The binder covers a patch of β-strands and adjoining loops on its target, the tail terminator protein. Aromatic side chains lie among lysines and small polar residues on this surface.

Target sequence: MMTIEDIKDMLYKKATAVFPGMPTYKDKHPTYKKKHVPERIVVNVLGMTNTPWSKGYANVNIFVPYDPNVNYPAPNSARLNEIQKIAEKAFFKGYFEYEGHKGTYTIDELSTEEDPETDSYFVNVRLFFKVANFKLR

The starting design is a helical minibinder of 74 residues: SLLDEYAGLEVKMEQDFANLSKAGEKLAAAEKAGPDAKAVYAEASKNFDDFNDTDDKGDALSKDPEYIRLKAQS

Predicted structure:
């Protein structure tokens, strides 16, 4: 049976492949000391049913620092748009096999949200996943 | 029986995933080659839906009180 941590690991690997070179974290990214906050990805799992056929929701949050060309907190709209288009393509009707477990996910909702604590906006990719946890006979 | 129905869904699930995985590989190859991939997208989308239909049926059956009772007896 896939655990919540197994789903995080599967999504971590997928996100890293979709955005190569962008740091990816499970649950929480590091604390940043200065305004030089990097682009980064945080994945989490909101919960899942504990059955042979498990279902749940997850987030892939892709962070983009504020627009560097202005001196006030503004979204980098062009970069956020580019990231959303990549994410839509990469996470729409996805499938996976992870440690012998088979499943799918699809995009449940997309949004763009501000994280002022890190001078960033992020694309929230909310996924609905399904995993067949049978088979270990 | 419900136990037989569940076992049948497990077999079908394996078959549906194999079809989905193959269609997904075909789609990835078609997108790299650059030609119109509409038919390949449609095939992959259909196989995705088939897998999820089997998964939903298996999930519903696994929660059926009669199935749970029969499983506990076996």
């Amino acid at each position: 049976m896939m655990t919540i941590e197994d789903i995080k690991d599967m999504l971590y690997k997928k996100a890293t492949a979709v955005f190569p070179g962008m740091p990816t974290y499970k649950d929480k990214h590091p604390t940043y000391k200065k305004k030089h906050v990097p682009e980064r990805i945080v994945v989490n799992v909101l919960g899942m049913t504990n059955t042979p056929w498990s279902k749940g929701y997850a987030n892939v949050n892709i962070f983009v620092p504020y627009d560097p060309n202005v001196n006030y907190p503004a979204p980098n709209s062009a970069r956020l748009n580019e990231i959303q288009k990549i994410a839509e393509k990469a996470f729409f009707k996805g499938y996976f096999e992870y440690e012998g477990h088979k499943g799918t996910y699809t995009i449940d909702e997309l949004s763009t949200e501000e994280d002022p604590e890190t001078d960033s906006y992020f694309v929230n990719v909310r996924l609905f996943f399904k995993v067949a946890n049978f088979k270990l006979r | 029986s419900l136990l037989d129905e569940y076992a049948g869904l497990e077999v079908k699930m394996e078959q549906d995933f194999a079809n989905l995985s193959k269609a997904g590989e075909k789609l990835a190859a078609a997108e790299k080659a650059g030609p119109d991939a509409k038919a390949v997208y449609a095939e992959a989308s259909k196989n995705f839906d088939d897998f999820n239909d089997t998964d939903d049926k298996g999930d519903a059956l696994s929660k059926d009180p009669e199935y749970i009772r029969l499983k506990a007896q076996s």

On the target, the strands contribute W53 to K55, G94 to E97, K102 to T106 and K130 to A132, and the loops add P52, F92, K93, F134 and L136. All structures and outcomes are computed rather than measured, with binding predicted from how a model scores the interface. Each mutant is made from, and compared with, the best design so far, called the reference. The first reference is the starting design, which the model cannot place on the target with confidence.

K63M, in helix 2 of the binder, is computed to be unfavorable. Methionine keeps a long, flexible side chain but drops the positive charge. Neither version docks reliably, so no contact accounts for the decline.

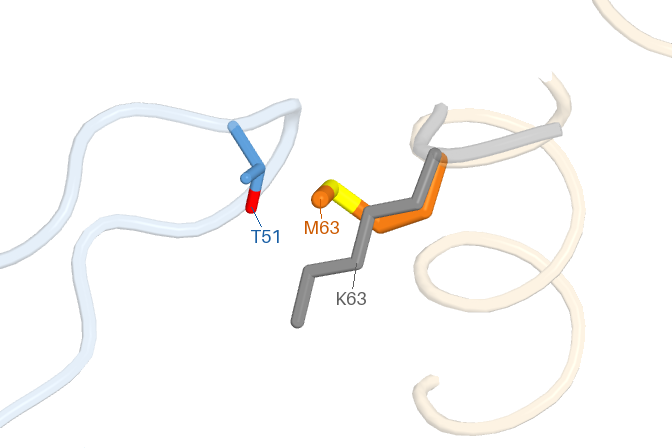
K63M near target T51, with the old binder laid onto the new pose, the old side chain in gray, the new one in orange and the target residue in blue. Dashes in these pictures mark polar contacts in a single prediction; the text counts only contacts that most of the models share.

K63G, at the same position, is also inferior by the score. Glycine removes the side chain and tends to loosen a helix. Both replacements lose the lysine's charge, which may be the common cost, but the placement is too uncertain to identify a partner for it.

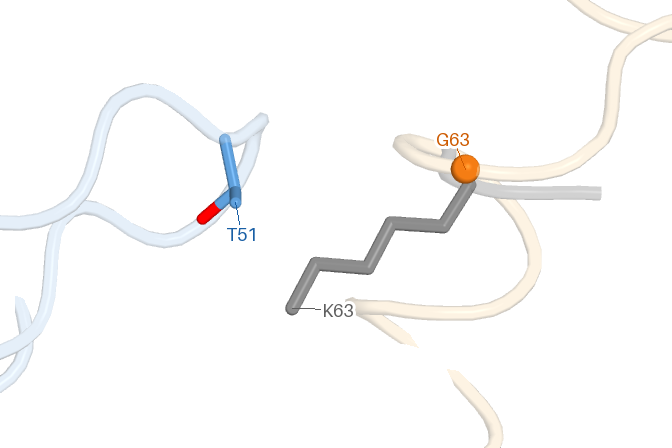
Binder mutation K63G, shown with target T51.

The triple mutant Y6F, D55P and K71E, with one change in each of the three helices, scores as inferior. It removes a hydroxyl, puts a proline into helix 2 and reverses a charge. Proline is a plausible liability because it interrupts helical hydrogen bonding, although its effect is not isolated.

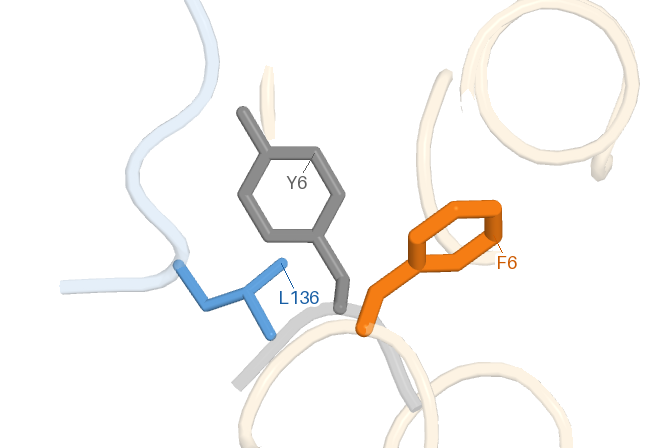
Y6F near target L136, with the old binder superimposed on the new pose.

Combining L20I and S21A in helix 1 with S45N in helix 2 gives an unfavorable prediction. Isoleucine and asparagine are generally less suited to helices than leucine and alanine, but without a dependable model of the complex the cause remains open.

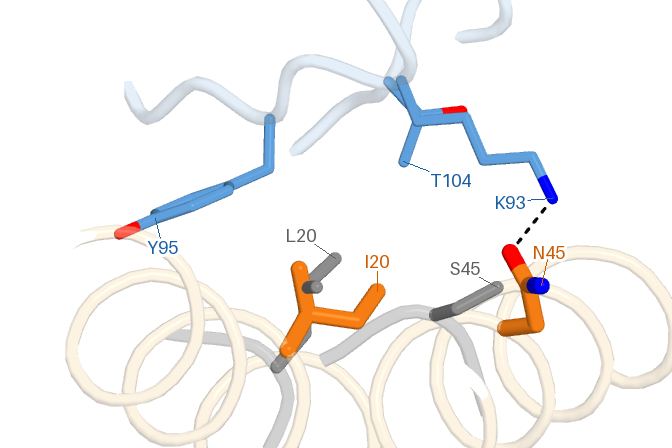
L20I and S45N, shown with target K93, Y95 and T104.

F17R in helix 1, together with D55N and D59E in helix 2, is inferior by the score. An aromatic ring gives way to a cation, one aspartate becomes neutral and another is lengthened. The binding mode stays undefined, and the three effects cannot be separated.

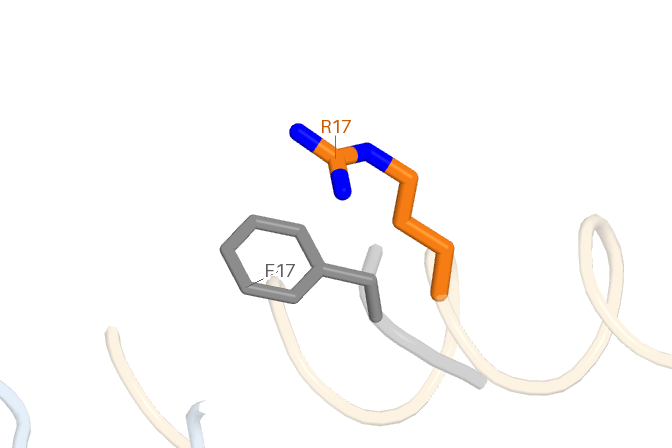
F17R, with the old binder laid onto the new pose and no target residue near enough to draw.

The single mutation F51Y, in helix 2, is computed to be unfavorable. It adds only a hydroxyl to the ring. Such a group can be costly if buried without a partner, though no reliable contacts show whether that happens here.

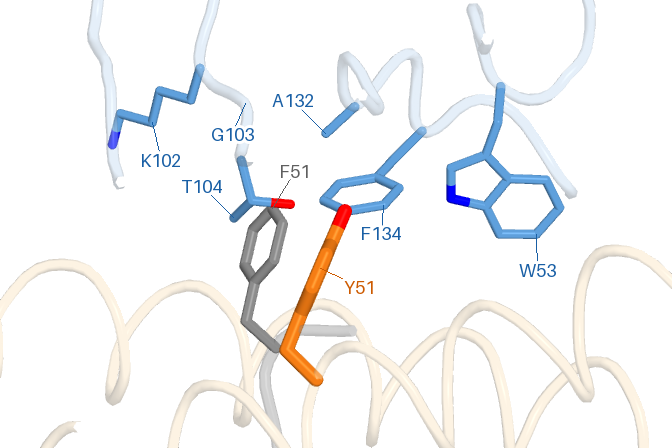
F51Y among target W53, K102, G103, T104, A132 and F134.

By the score, a mutant carrying G24L in helix 1 and S45W and D59M in helix 2 is inferior. All three mutations add hydrophobic bulk, yet the extra nonpolar surface does not settle the binder on the target.

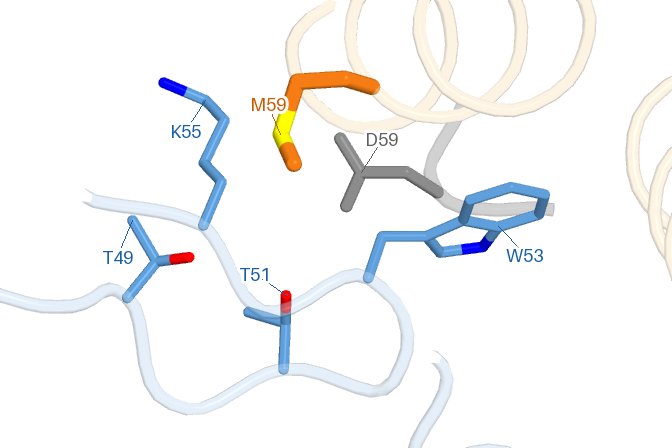
D59M, shown with target T49, T51, W53 and K55.

F17D is predicted to be unfavorable. It replaces a large nonpolar ring in helix 1 with a short acid. The result suggests that the phenylalanine is useful, whether to the binder's own fold or to an interface that is not resolved.

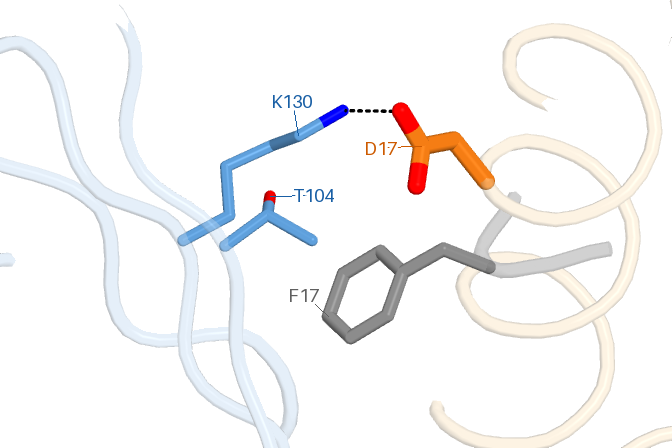
F17D near target T104 and K130, with the old binder overlaid on the new pose.

In helix 2, D59Q is inferior to the reference by the score. Glutamine is longer than aspartate and uncharged. The mutants containing D59E and D59M also fall short, which is consistent with a preference for a short acid, but only D59Q tests the position alone.

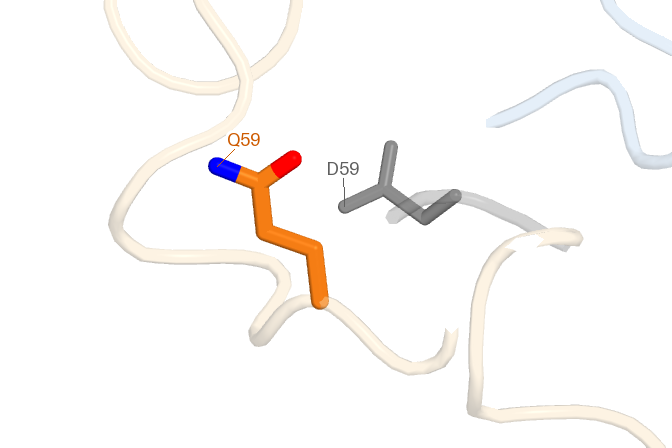
D59Q, with the old binder superimposed on the new pose and no target residue within drawing range.

E10F, in helix 1, leaves the score essentially unchanged and is not carried forward. Exchanging an acid for an aromatic ring is a large chemical step, but the binder's position is uncertain with either, and contacts offer no explanation.

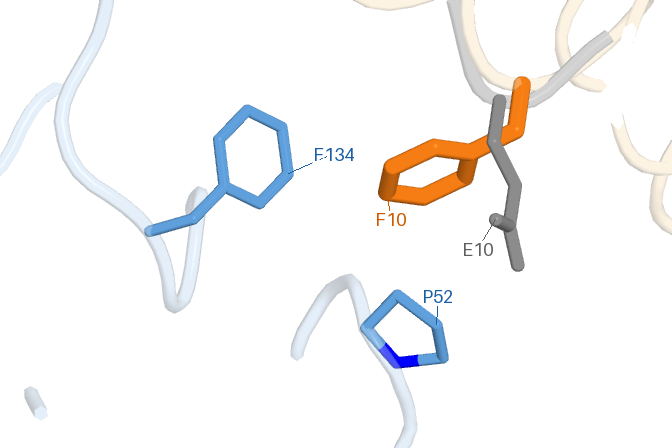
E10F near target P52 and F134, with the old binder laid onto the new pose.

F48Q, in helix 2, is computed to be unfavorable. A flexible, polar amide takes the place of a rigid aromatic ring. The lost packing surface may be the cost, but neither design is placed firmly enough to tie the decline to a contact.

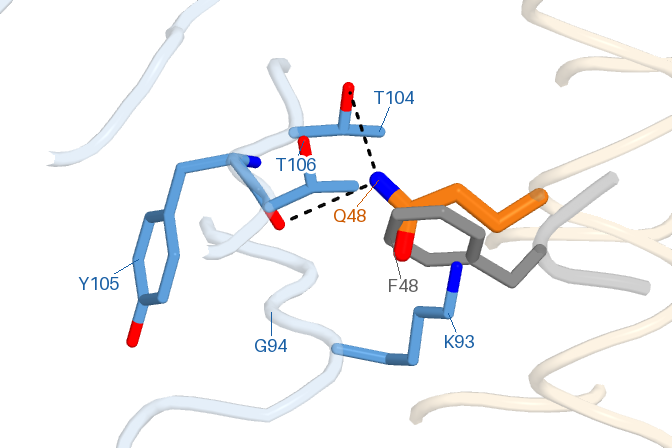
F48Q, shown with target K93, G94, T104, Y105 and T106.

E14Y and E31Q in helix 1, with D56E in helix 2, are together computed to be about neutral. Two negative charges disappear and a third moves outward on a longer side chain. The effects may be small or may cancel, and the starting design remains the reference.

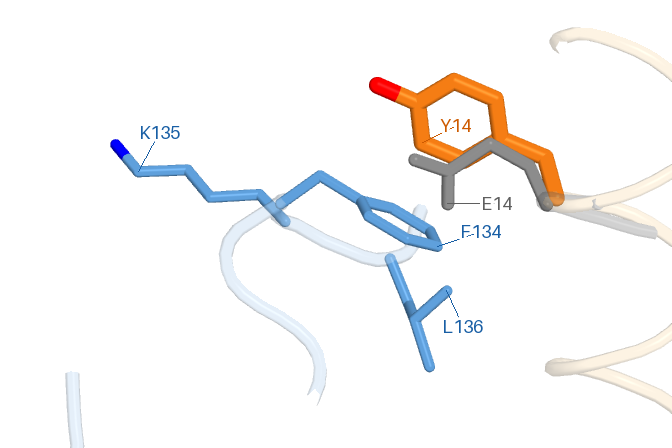
E14Y near target F134, K135 and L136, with the old binder overlaid on the new pose.

The prediction for F17L is unfavorable. Unlike the arginine and aspartate tried at this helix 1 position, leucine preserves nonpolar character. Hydrophobicity alone therefore seems insufficient, and the size or flatness of the ring may matter, although there is no trustworthy pose to confirm it.

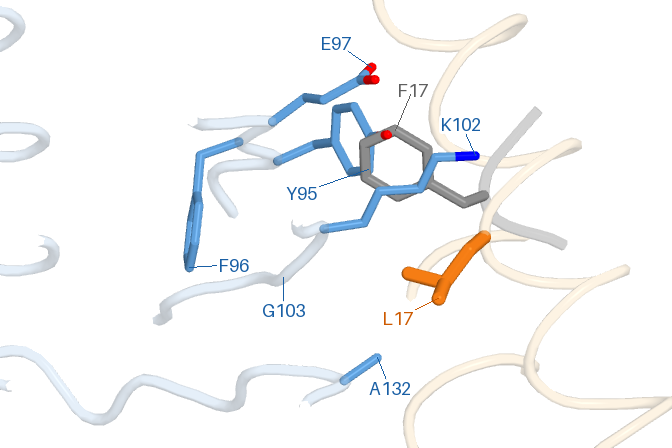
F17L among target Y95, F96, E97, K102, G103 and A132.

Y41P, F48D and D56I, all in helix 2, make a mutant that is inferior by the score. Two aromatic residues are lost, an acid becomes nonpolar and a proline enters the helix. Damage to the helix is a reasonable guess, but the complex remains unresolved.

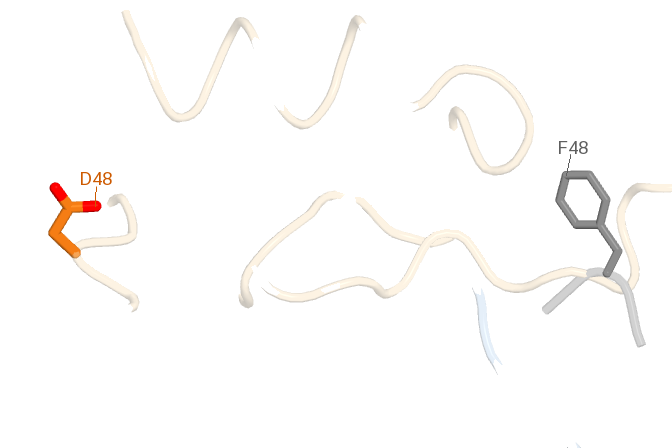
F48D, with the old binder laid onto the new pose and no target residue close enough to show.

E10M in helix 1, combined with F48N and K63E in helix 2, is computed to be unfavorable. The mutant gives up both F48 and K63, and replacing either alone has already proved costly. Either loss could contribute, and the model again finds no convincing placement.

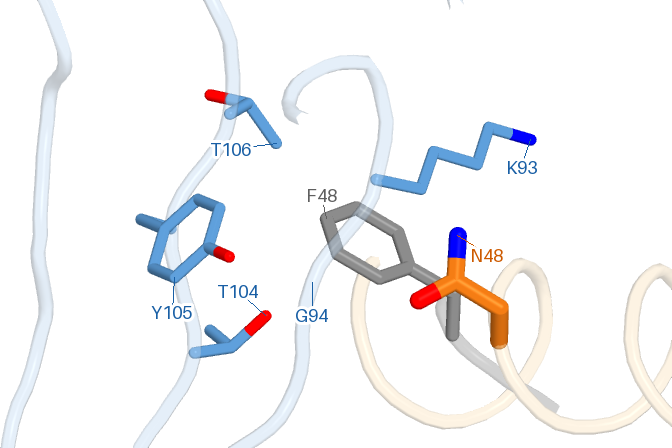
F48N, shown with target K93, G94, T104, Y105 and T106.

D55F, in helix 2, is computed to be strongly favorable and becomes the reference. The design with aspartate has no dependable contacts, whereas the mutant takes a defined pose in which binder F55 rests against target W53, S54, K55, K130 and V131. The tryptophan ring and the aliphatic stems of the lysines offer nonpolar surface, and the phenyl ring probably anchors the helix by covering it. The earlier mutants containing D55P and D55N also remove the charge but bring no gain. That points to the ring itself, with the caveat that both carry other mutations.

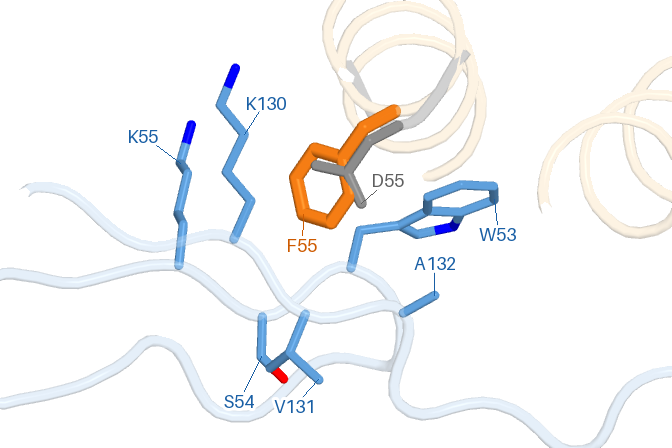
Binder mutation D55F among target W53, S54, K55, K130, V131 and A132.

On this background, E31D in helix 1 with Y41F and F48H in helix 2 is superior by the score, and all three mutations are carried forward. Binder E31 only grazes target K89, and D31 makes no persistent contact. Binder Y41 has a marginal contact with target F92, whereas F41 packs against that ring. Binder F48 lies against target K93, T104, Y105 and T106, while H48 keeps the packing with K93 and T104 and forms hydrogen bonds to the backbone of G94 and Y105. Elsewhere, binder N52 loses its hydrogen bond to target K130.

Histidine may suit this spot because it combines a flat ring with nitrogens that can pair with the target's backbone. The glutamine, asparagine and aspartate tried there are polar but lack a ring, and they were tested without F55. The gain belongs to the three mutations as a set, since none is tested alone.

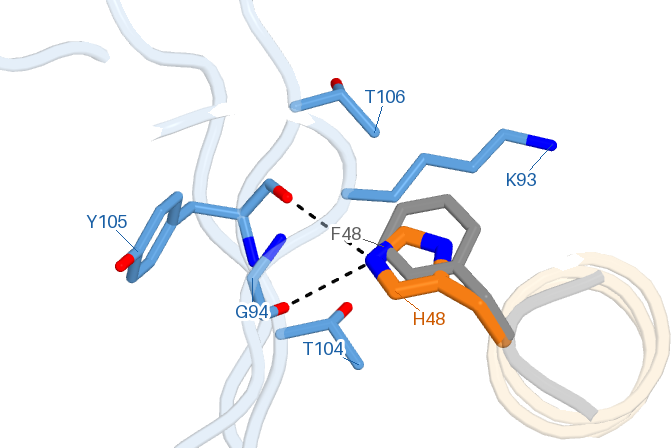
F48H beside target K93, G94, T104, Y105 and T106.

Y6D in helix 1, with F51W and D59A in helix 2, is computed to be strongly unfavorable. In the reference, binder Y6 both packs against and hydrogen-bonds to target W53, and binder F51 covers target G103 and T104. Binder D59 also leans on W53 while forming a salt bridge with target K55. The mutant docks differently: its D6 pairs with target K93, its A59 touches target Y95, and its W51 contacts target K102 and A132, with a hydrogen bond to the K102 backbone. Removing two partners of W53 plausibly undoes the original arrangement, and tryptophan may be too large for the space over G103. The individual costs are unknown, but the new contacts evidently do not make up for the old.

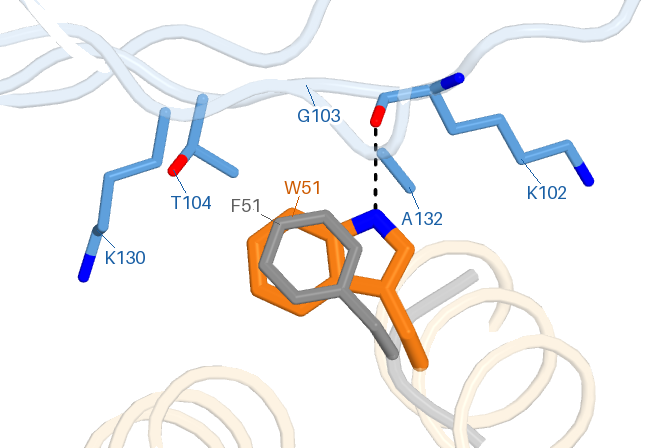
F51W with target K102, G103, T104, K130 and A132, the old binder superimposed on the new pose.

E25W, in helix 1, is inferior by the score. Both the glutamate and the tryptophan merely brush target Y95, so the contacts do not explain the decline. A large hydrophobic group at the rim may give up favorable solvation without gaining any packing.

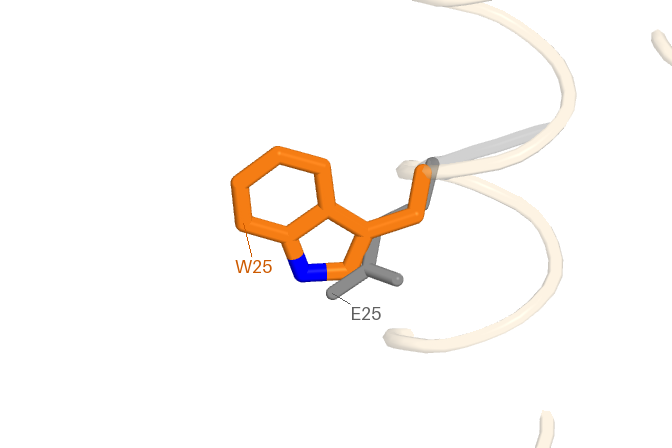
E25W, with no target residue near enough to draw.

The best design overall carries E31D, Y41F, F48H and D55F. It is far superior to the starting design by the score, and its interface is predicted with confidence.

Final sequence: SLLDEYAGLEVKMEQDFANLSKAGEKLAAADKAGPDAKAVFAEASKNHDDFNDTFDKGDALSKDPEYIRLKAQS

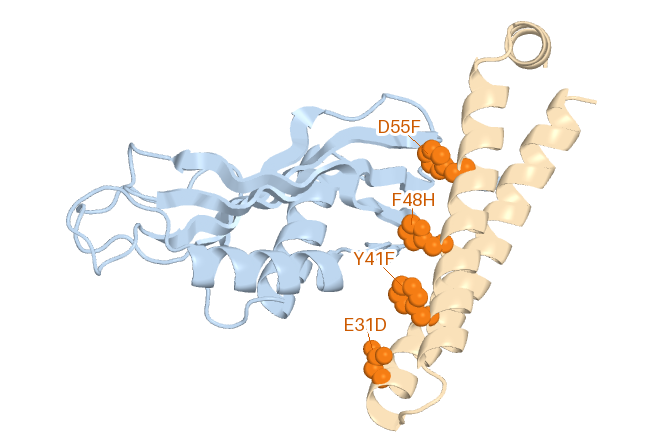
The whole final complex, with the target in pale blue, the binder in pale orange and the side chains that differ from the start as orange spheres.

The predictions favor, above all, a phenyl ring at binder position 55, set against target W53, K55, K130 and V131. Binder Y6, M13 and D59 also surround W53, and the backbone of binder G58 hydrogen-bonds to it. Along helix 2, the favored design has phenylalanine at 51 over target G103 and T104, histidine at 48 to meet the backbone of target G94 and Y105, and phenylalanine at 41 against target F92, the last two supported only as part of a combination. On helix 1, position 17 appears to need its aromatic ring, which is modelled against target Y95, F96, E97 and K102. Binder L20 adds packing on target Y95, and binder E10 on target F134 and L136.

Around this core, the modelled interface matches the target's lysines with acids: binder E14 with K102, D49 with K93, D56 with K130 and D59 with K55. Binder S45 and N52 add hydrogen bonds to target K93 and T104, respectively. Charge matching is not a complete guide, however. Binder K63 ends up near the like charge of target K55, yet every replacement tried on the starting design is computed to be unfavorable. The predictions also argue against replacing binder F17 or D59, enlarging F51 and placing tryptophan at the peripheral position 25. On the weaker evidence of combined mutations, they discourage proline in helix 2 and the loss of tyrosine at position 6.